The target was a bacterial BrnT family toxin.

Target sequence: MRLRYLDWDETIVKHIARHNITPNEVEEAFEGKHLVYKSRDGRYTLLGRSSAGRYLMIAFVVKVGIVHVITSRDMNRAEKKRYQ

Starting nanobody (VHH), numbered sequentially along the chain: QVQLQESGGGSVQAGGSLKLSCAASGRTSSINVMGWFRQAPGQDREFVATIFRSGLPFYADSVKGRFTISRDNAKNTGYLQMNSLKPEDTAVYYCAAGRGGWLMRPGGYAYWGQGTQVTVSS

Structure prediction before any mutation:
């Protein structure tokens, strides 16, 4: 999946900050090696890593070709297995 | 639609400080983020820092703790305070503005200034 466009909502930026995740880390996960799959309810899940090596799960939707991040957190054990 | 004008560049010795300004004019209500990129000769534009209208800032790792981004929404002006400057900081610094696309990529910003030269000598 080619993800050319993204639009940050500041409410989402503040939301992921509660997990100590910055937009920079999310963007790095999109840029690097990642796995993307469809989740329930029409959402996508991206499993990727920040440049510092942090394992991130990112939930997002695509509207009119634009990525909208819904949330992000550290991967759980099953997600790390799937990523590798 | 939006015009950006940088100022405050110049030459300074290593360890010195400079403060850059970026004045926005035109349809400034469309600006949600204001940021700075820099470009050394022969290199791609590199993300430096960006700040949301709310005042929430983000920095490249290479400048964290040395640079402080801020903005004055009433004046439609952004600022980059650069402290503890190093020769590696030598570049043309560009102000950029947009609605909140990719923050670390130039393509996430619709409007650009002409750039201001920063030269740090050892």
């Amino acid at each position: 999946m080619r993800l050319r466009y993204l639009d940050w909502d500041e409410t989402i930026v503040k939301h992921i900050a509660r997990h100590n995740i910055t937009p920079n880390e999310v963007e790095e996960a999109f840029e690097g090696k990642h796995l993307v799959y469809k989740s329930r309810d029409g959402r996508y899940t991206l499993l990727g890593r920040s440049s510092a090596g942090r394992y991130l799960m990112i939930a997002f939707v695509v509207k009119v070709g634009i990525v909208h991040v819904i949330t992000s957190r550290d991967m759980n054990r099953a997600e790390k297995k799937r990523y590798q | 639609q939006v015009q950006l004008q940088e100022s405050g560049g110049g030459s300074v010795q290593a360890g010195g400080s400079l403060k850059l300004s970026c004045a926005a004019s035109g349809r400034t209500s469309s600006i949600n983020v204001m940021g700075w990129f820099r470009q050394a000769p022969g290199q791609d534009r590199e993300f430096v820092a960006t700040i949301f209208r709310s005042g929430l800032p983000f920095y490249a790792d290479s400048v964290k703790g040395r640079f402080t981004i801020s903005r004055d929404n009433a004046k439609n002006t952004g600022y980059l305070q650069m402290n503890s400057l190093k020769p590696e900081d030598t570049a043309v610094y560009y102000c950029a503005a947009g609605r909140g696309g990719w923050l670390m990529r130039p393509g996430g910003y619709a409007y650009w200034g002409q750039g201001t030269q920063v030269t740090v000598s050892s």

Every structure and binding outcome described here was computed rather than measured.

The first variant replaced L with Y at position 56, in the nanobody's CDR2, and computed binding went down. The leucine had only grazed target E10 and V13, whereas the tyrosine rested against V13 and K14. Binder W102 gained contact with target E31, but the backbone of binder Y59 lost its hydrogen bond to target N24, which may have outweighed the added packing.

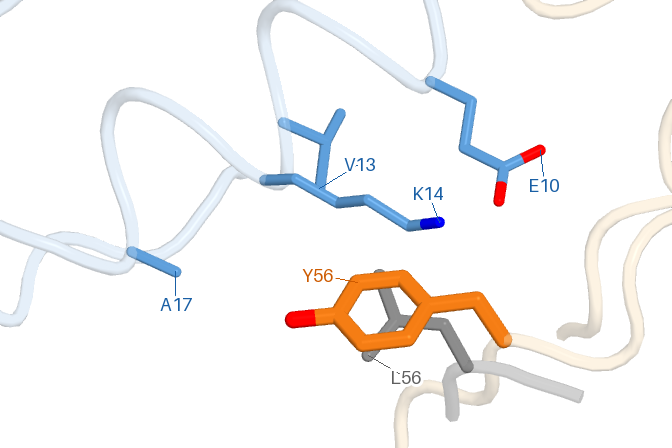
L to Y at position 56 near target E10, V13 and K14, with the old side chain gray, the new one orange and target residues blue. Each close-up shows one of several predicted models, with close polar atoms joined by dashes; the text follows the consensus of the predictions, so the two can differ.

Combining L to Y at position 56 with R to Y at position 105, in CDR3, was computed to be unfavorable. Y56 lay against target E10, V13 and K14. Y105 touched target E27 and E31 and hydrogen-bonded to E31, but a neutral ring could not reproduce the arginine's salt bridge there. Binder Y59 again lost its bond, and binder F58 left target V13.

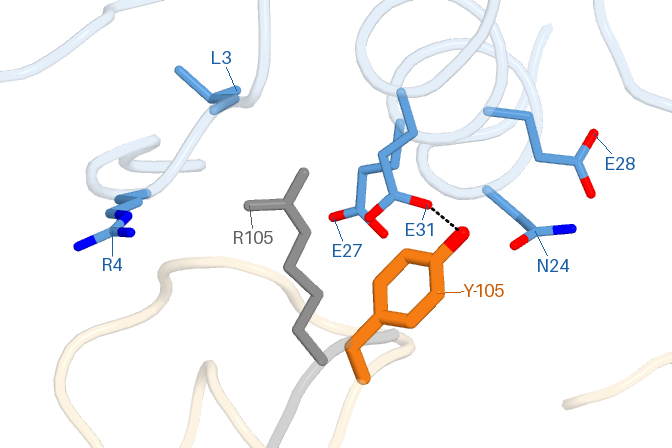
R to Y at position 105, with target E27 and E31.

With W to Y at position 102, in CDR3, computed binding fell. The tryptophan had hydrogen-bonded to the backbone of target R4 and covered Y5, L6, E27 and F30. The tyrosine bonded to the backbone of target L3 and kept only L6 of that patch. Despite some new contacts elsewhere, the smaller ring apparently covered this largely hydrophobic surface too poorly.

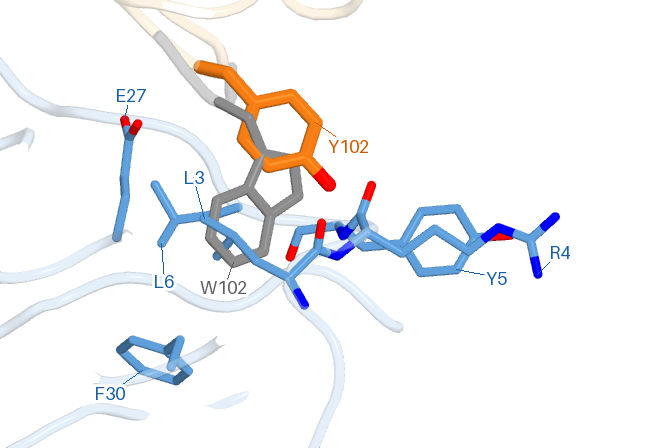
W to Y at position 102, with target L3, R4, Y5, L6, E27 and F30.

G to D at position 100, also in CDR3, sent computed binding sharply down. The glycine had formed a main-chain hydrogen bond with target W8, while the variant could not be placed reliably. Such a close backbone approach may leave little room for a side chain, particularly an acidic one near target D7 and D9.

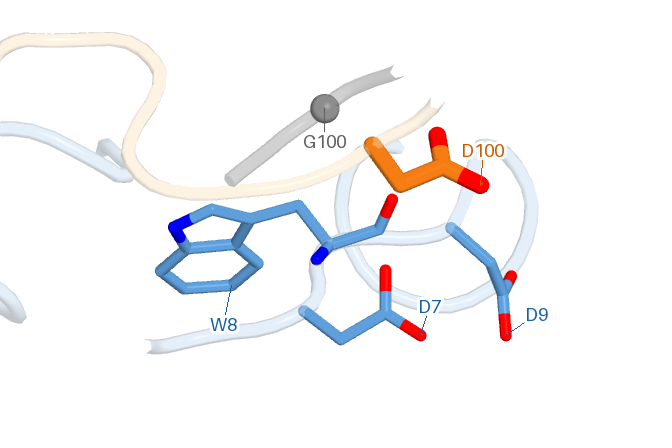
G to D at position 100, with target D7, W8 and D9.

Replacing R with L at position 105 was computed to be strongly unfavorable. Leucine offered neither a charge nor a hydrogen-bond donor in place of the arginine's salt bridge to target E31, a plausible reason why no dependable complex emerged.

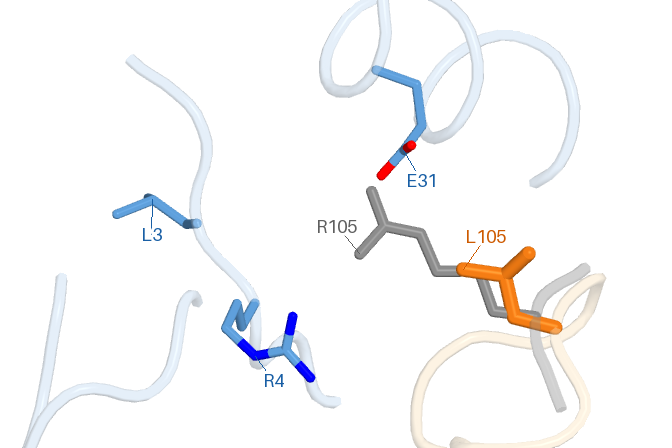
R to L at position 105, with target L3, R4 and E31.

Computed binding declined when G to E at position 100 accompanied L to S at position 103, in CDR3. The glutamate had no stable partner. L103 had rested on target W8 and P23, with its backbone bonded to E27, whereas the serine touched target Y5 and bonded to the L6 backbone. The nanobody shifted, W102 lost its hold on target R4, L6 and E27, and binder D61 approached the like-charged target E28. The two replacements' effects could not be separated.

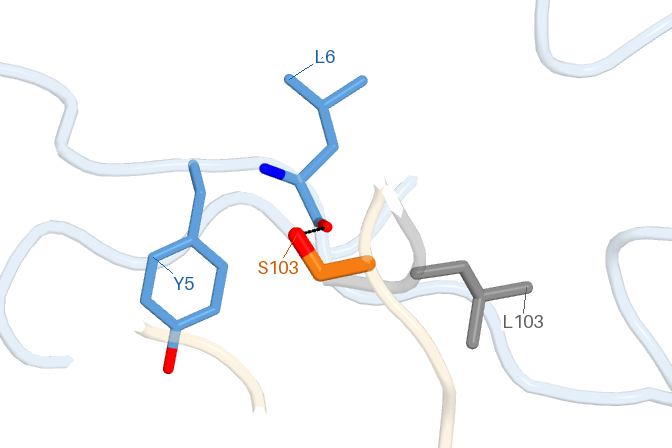
L to S at position 103, with target Y5 and L6 and the old binder laid onto the new pose.

R to V at position 105 lowered computed binding. Like leucine, valine could not pair with the charge of target E31, and the binding arrangement was again uncertain.

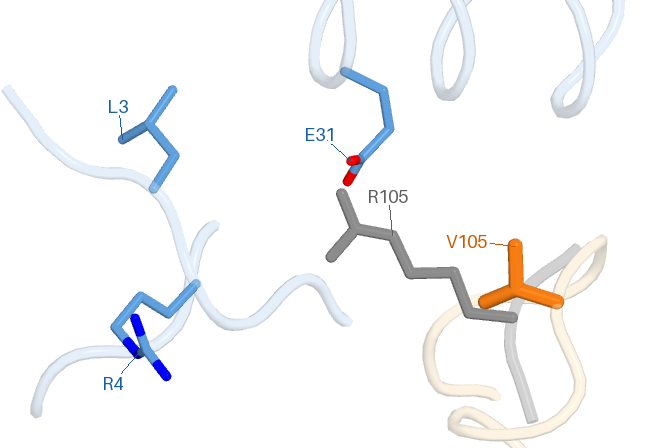
R to V at position 105, with target L3, R4 and E31.

For G to I at position 100, computed binding dropped steeply. No reliable structure took the place of the one with glycine bonded to target W8. Isoleucine is uncharged, so this result and the aspartate's together suggested a limit on space or backbone shape.

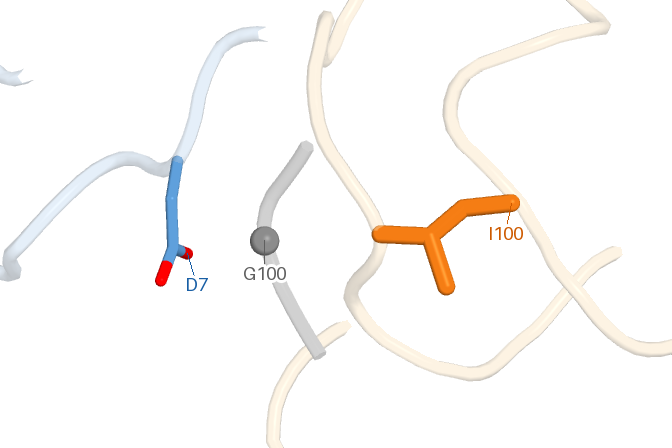
G to I at position 100, with target D7 and the variant laid onto the earlier design's pose.

L to Y at position 56 together with F to I at position 58, both in CDR2, raised computed binding. The tyrosine again met target V13 and K14. The phenylalanine had touched target V13, T22 and P23, and the isoleucine kept only P23. Since Y56 alone had been unfavorable, the smaller neighbor made the difference in this pairing, though the contacts did not show why. This variant became the best design so far.

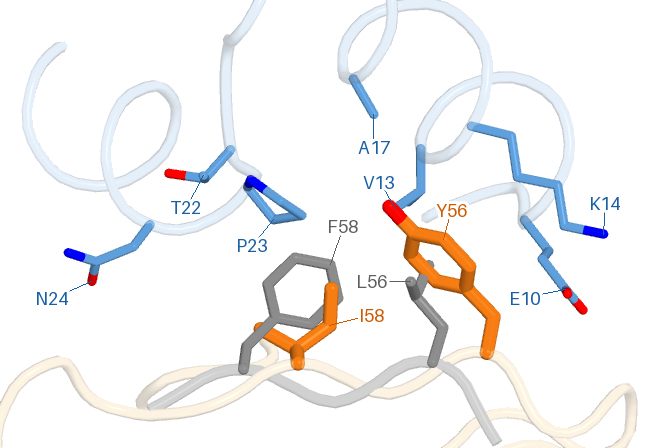
F to I at position 58 and L to Y at position 56, with target V13, K14, T22 and P23.

On that background, S to H at position 54, in CDR2, was computed to be unfavorable. The serine side chain had hydrogen-bonded to target E10, which the histidine engaged only through its backbone. New contacts from binder F52, Y56 and W102 evidently did not make up for a small hydroxyl suited to the carboxylate.

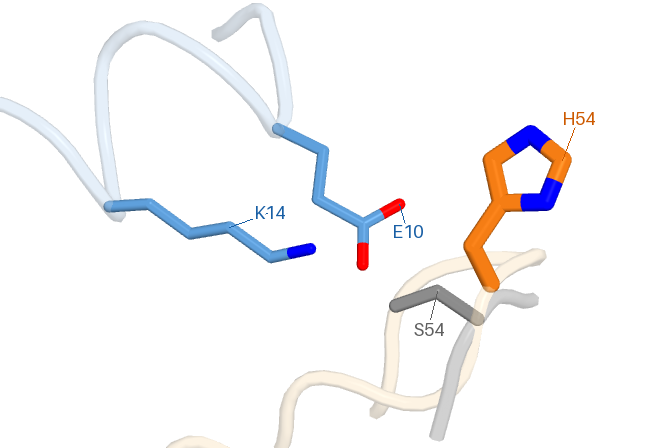
S to H at position 54, with target E10 and K14.

Computed binding went up with M to G at position 104, in CDR3. The methionine's packing against target P23, N24 and E27 disappeared, but the backbone bond to E27 remained. Binder F47, I58 and W102 gained contact with target N24, V13 and E31, respectively. Removing a long nonpolar chain from this mostly polar spot may have let the surfaces settle together. The replacement was carried forward.

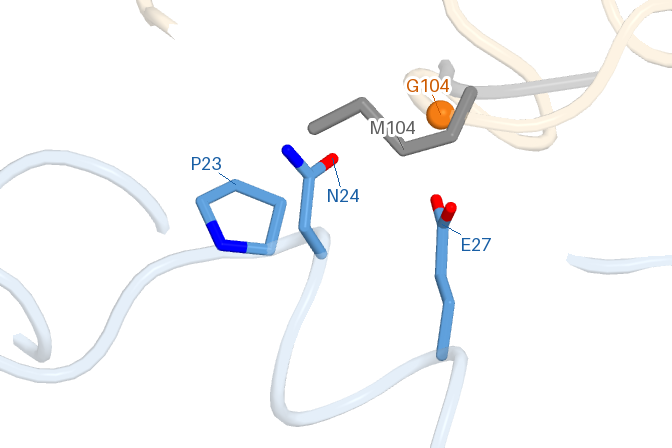
M to G at position 104, with target P23, N24 and E27.

The next variant, I to L at position 58 plus G to N at position 104, was computed to be favorable. Leucine touched the same target residues as isoleucine, V13 and P23. Asparagine kept the backbone bond to target E27, lay against N24 and hydrogen-bonded to its backbone. Binder R105 added a hydrogen bond to N24 and a salt bridge to E27, while binder F47 left N24 and Y56 left V13. Neither replacement could be credited alone, and both entered the best design so far.

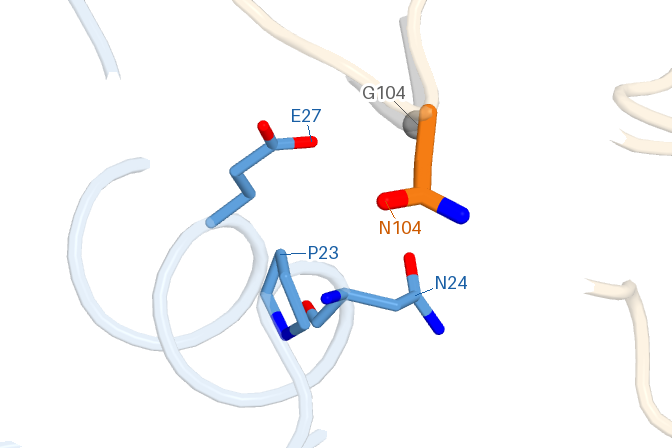
G to N at position 104, with target P23, N24 and E27.

S to F at position 54 produced a large fall in computed binding. The ring lay across target D9, E10 and V13 but could not supply the serine's hydrogen bond to E10. The nanobody moved, and binder F52, Y56 and L58 lost their respective contacts with target E10, K14 and V13. As with histidine, a bulky ring seemed ill suited here.

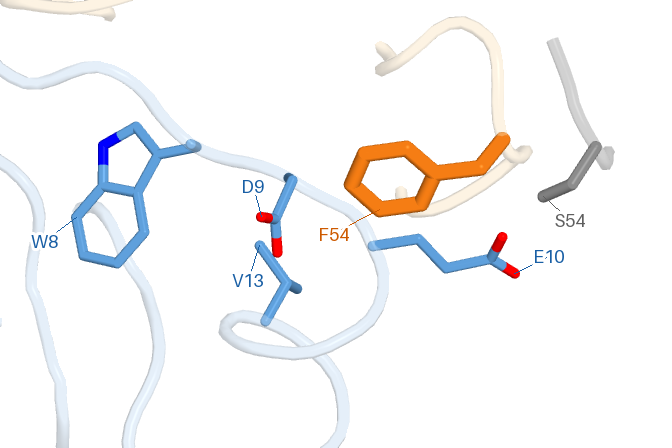
S to F at position 54, with target W8, D9, E10 and V13.

When N was replaced with T at position 104, computed binding rose. Where asparagine had bonded to the backbone of target N24, threonine hydrogen-bonded to the side chains of both N24 and E27, keeping the packing on N24 and its own backbone bond to E27. This compact polar fit apparently outweighed the loss of binder R105's salt bridge to E27, and T104 was retained.

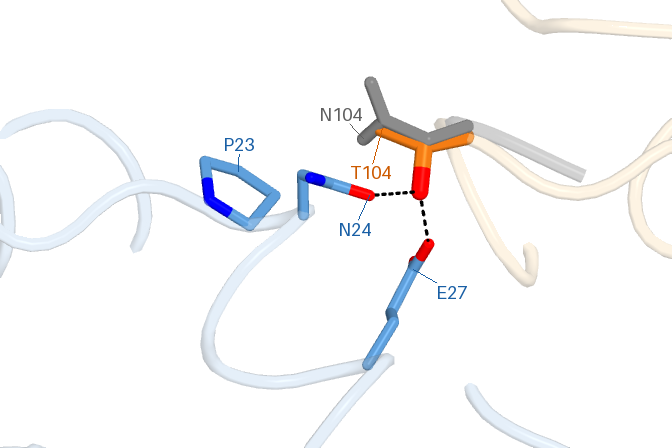
N to T at position 104, with target P23, N24 and E27.

Y to W at position 56 with L to K at position 103 was computed to be highly unfavorable. Y56 had rested on target K14, and L103 on W8 and P23, but the variant gave no trustworthy arrangement. A charge against that hydrophobic pair could have been costly, although the larger ring at 56 might also have been responsible.

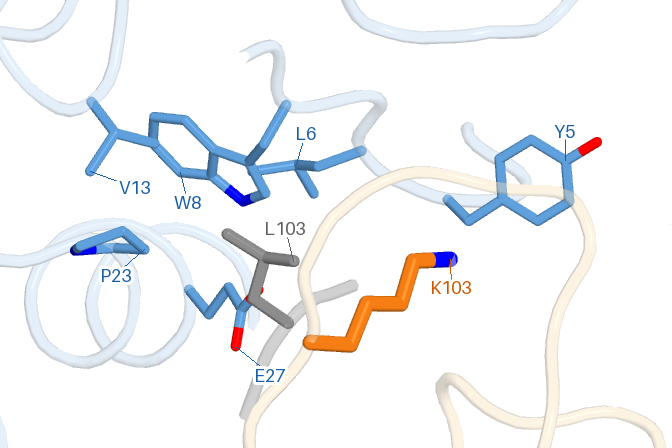
L to K at position 103, with target W8, P23 and E27.

After L to K at position 58, computed binding went far down. The leucine had sat against target V13 and P23, and with lysine the nanobody's placement was uncertain. Those two nonpolar residues probably offered a charged group no compensation for leaving water.

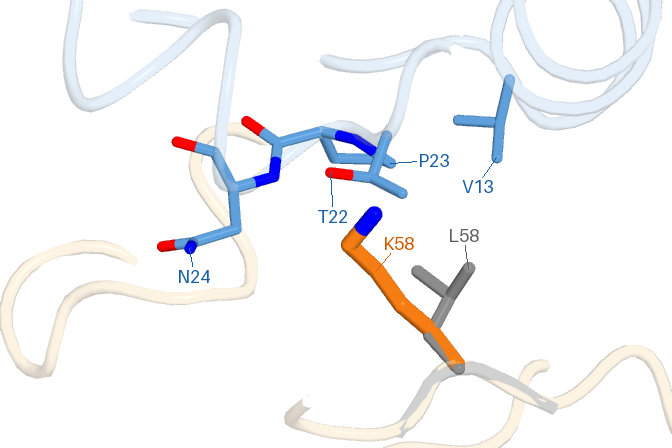
L to K at position 58, with target V13 and P23 and the variant laid onto the earlier design's pose.

Pairing G to T at position 100 with R to Y at position 105 greatly reduced computed binding. Threonine exchanged the main-chain bond to target W8 for a hydrogen bond to D7. Tyrosine touched target E27 and E31 but lacked the arginine's bond to N24 and salt bridge to E31, and binder L58 left target V13. Either replacement could have driven the loss.

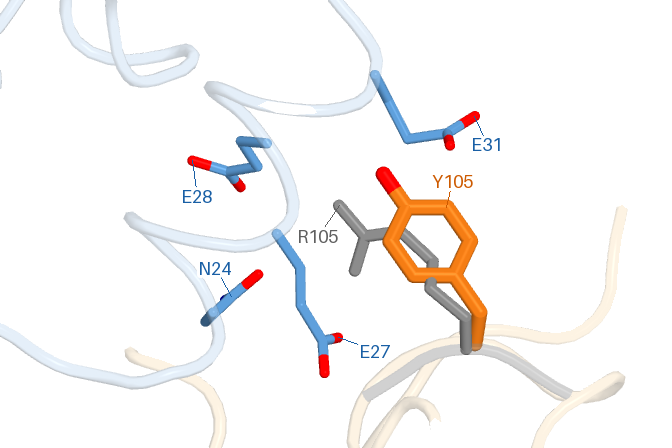
R to Y at position 105, with target N24, E27 and E31.

G to S at position 101, in CDR3, left computed binding essentially unchanged. The glycine had only brushed target L6, D7, W8 and E27. Serine added a hydrogen bond to the L6 backbone without evident benefit, so the glycine stayed.

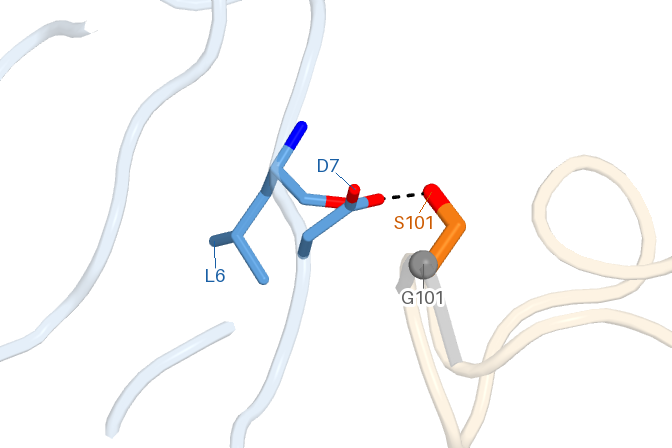
G to S at position 101, with target L6 and D7.

T to G at position 104 was computed to be very unfavorable. The backbone bond to target E27 survived, but the side-chain bonds to N24 and E27 vanished. Binder R105 regained its salt bridge to E27, and binder W102 traded target F30 for L3. Glycine's earlier advantage over methionine thus probably reflected removal of an ill-suited side chain, with a small polar one better still.

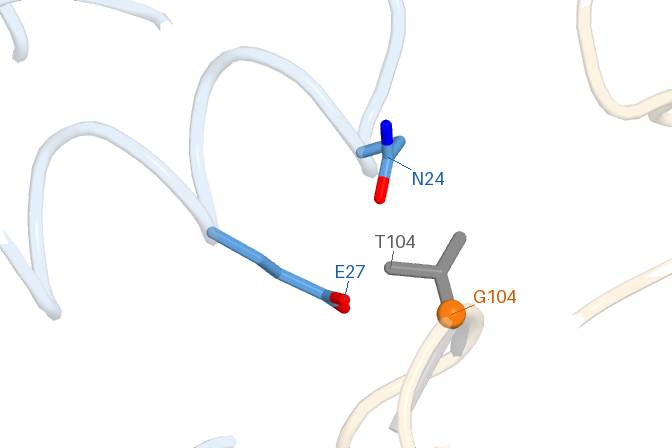
T to G at position 104, with target N24 and E27.

The best design overall carried L to Y at position 56, F to L at position 58 and M to T at position 104. Its computed binding was far above that of the starting nanobody, and its interface was predicted with confidence.

Final sequence: QVQLQESGGGSVQAGGSLKLSCAASGRTSSINVMGWFRQAPGQDREFVATIFRSGYPLYADSVKGRFTISRDNAKNTGYLQMNSLKPEDTAVYYCAAGRGGWLTRPGGYAYWGQGTQVTVSS

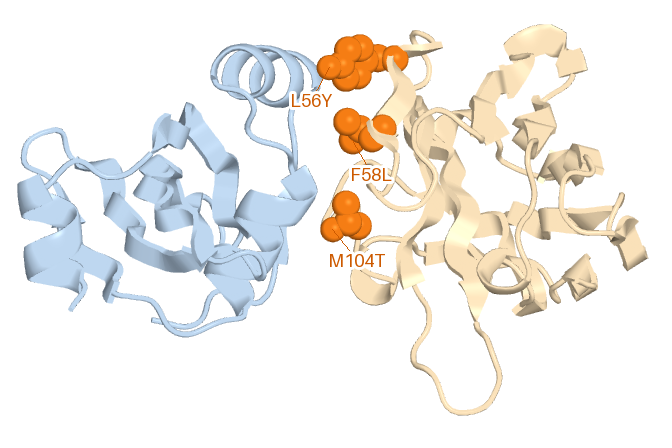
The final complex, with the target pale blue, the binder pale orange and side chains that differ from the start as orange spheres.

In CDR3, the predictions favored glycine at position 100 for a main-chain bond with target W8, and tryptophan at 102 to span target R4, L6, E27, F30 and E31. Leucine at 103 supplied hydrophobic contact with target W8 and P23, though it was never replaced alone. Position 104 favored a small polar side chain, threonine most of all, bonding to target N24 and E27, and position 105 favored arginine opposite target E31.

In CDR2, the predictions favored serine at 54 bonded to target E10, which binder F52 also touched, and an aliphatic residue at 58 against target V13 and P23. Tyrosine at 56, beside target K14, featured in improved designs only alongside that smaller neighbor. The computed results argued against side chains at 100, a smaller ring at 102, methionine or glycine at 104, loss of the positive charge at 105, bulky rings at 54 and lysine at 58.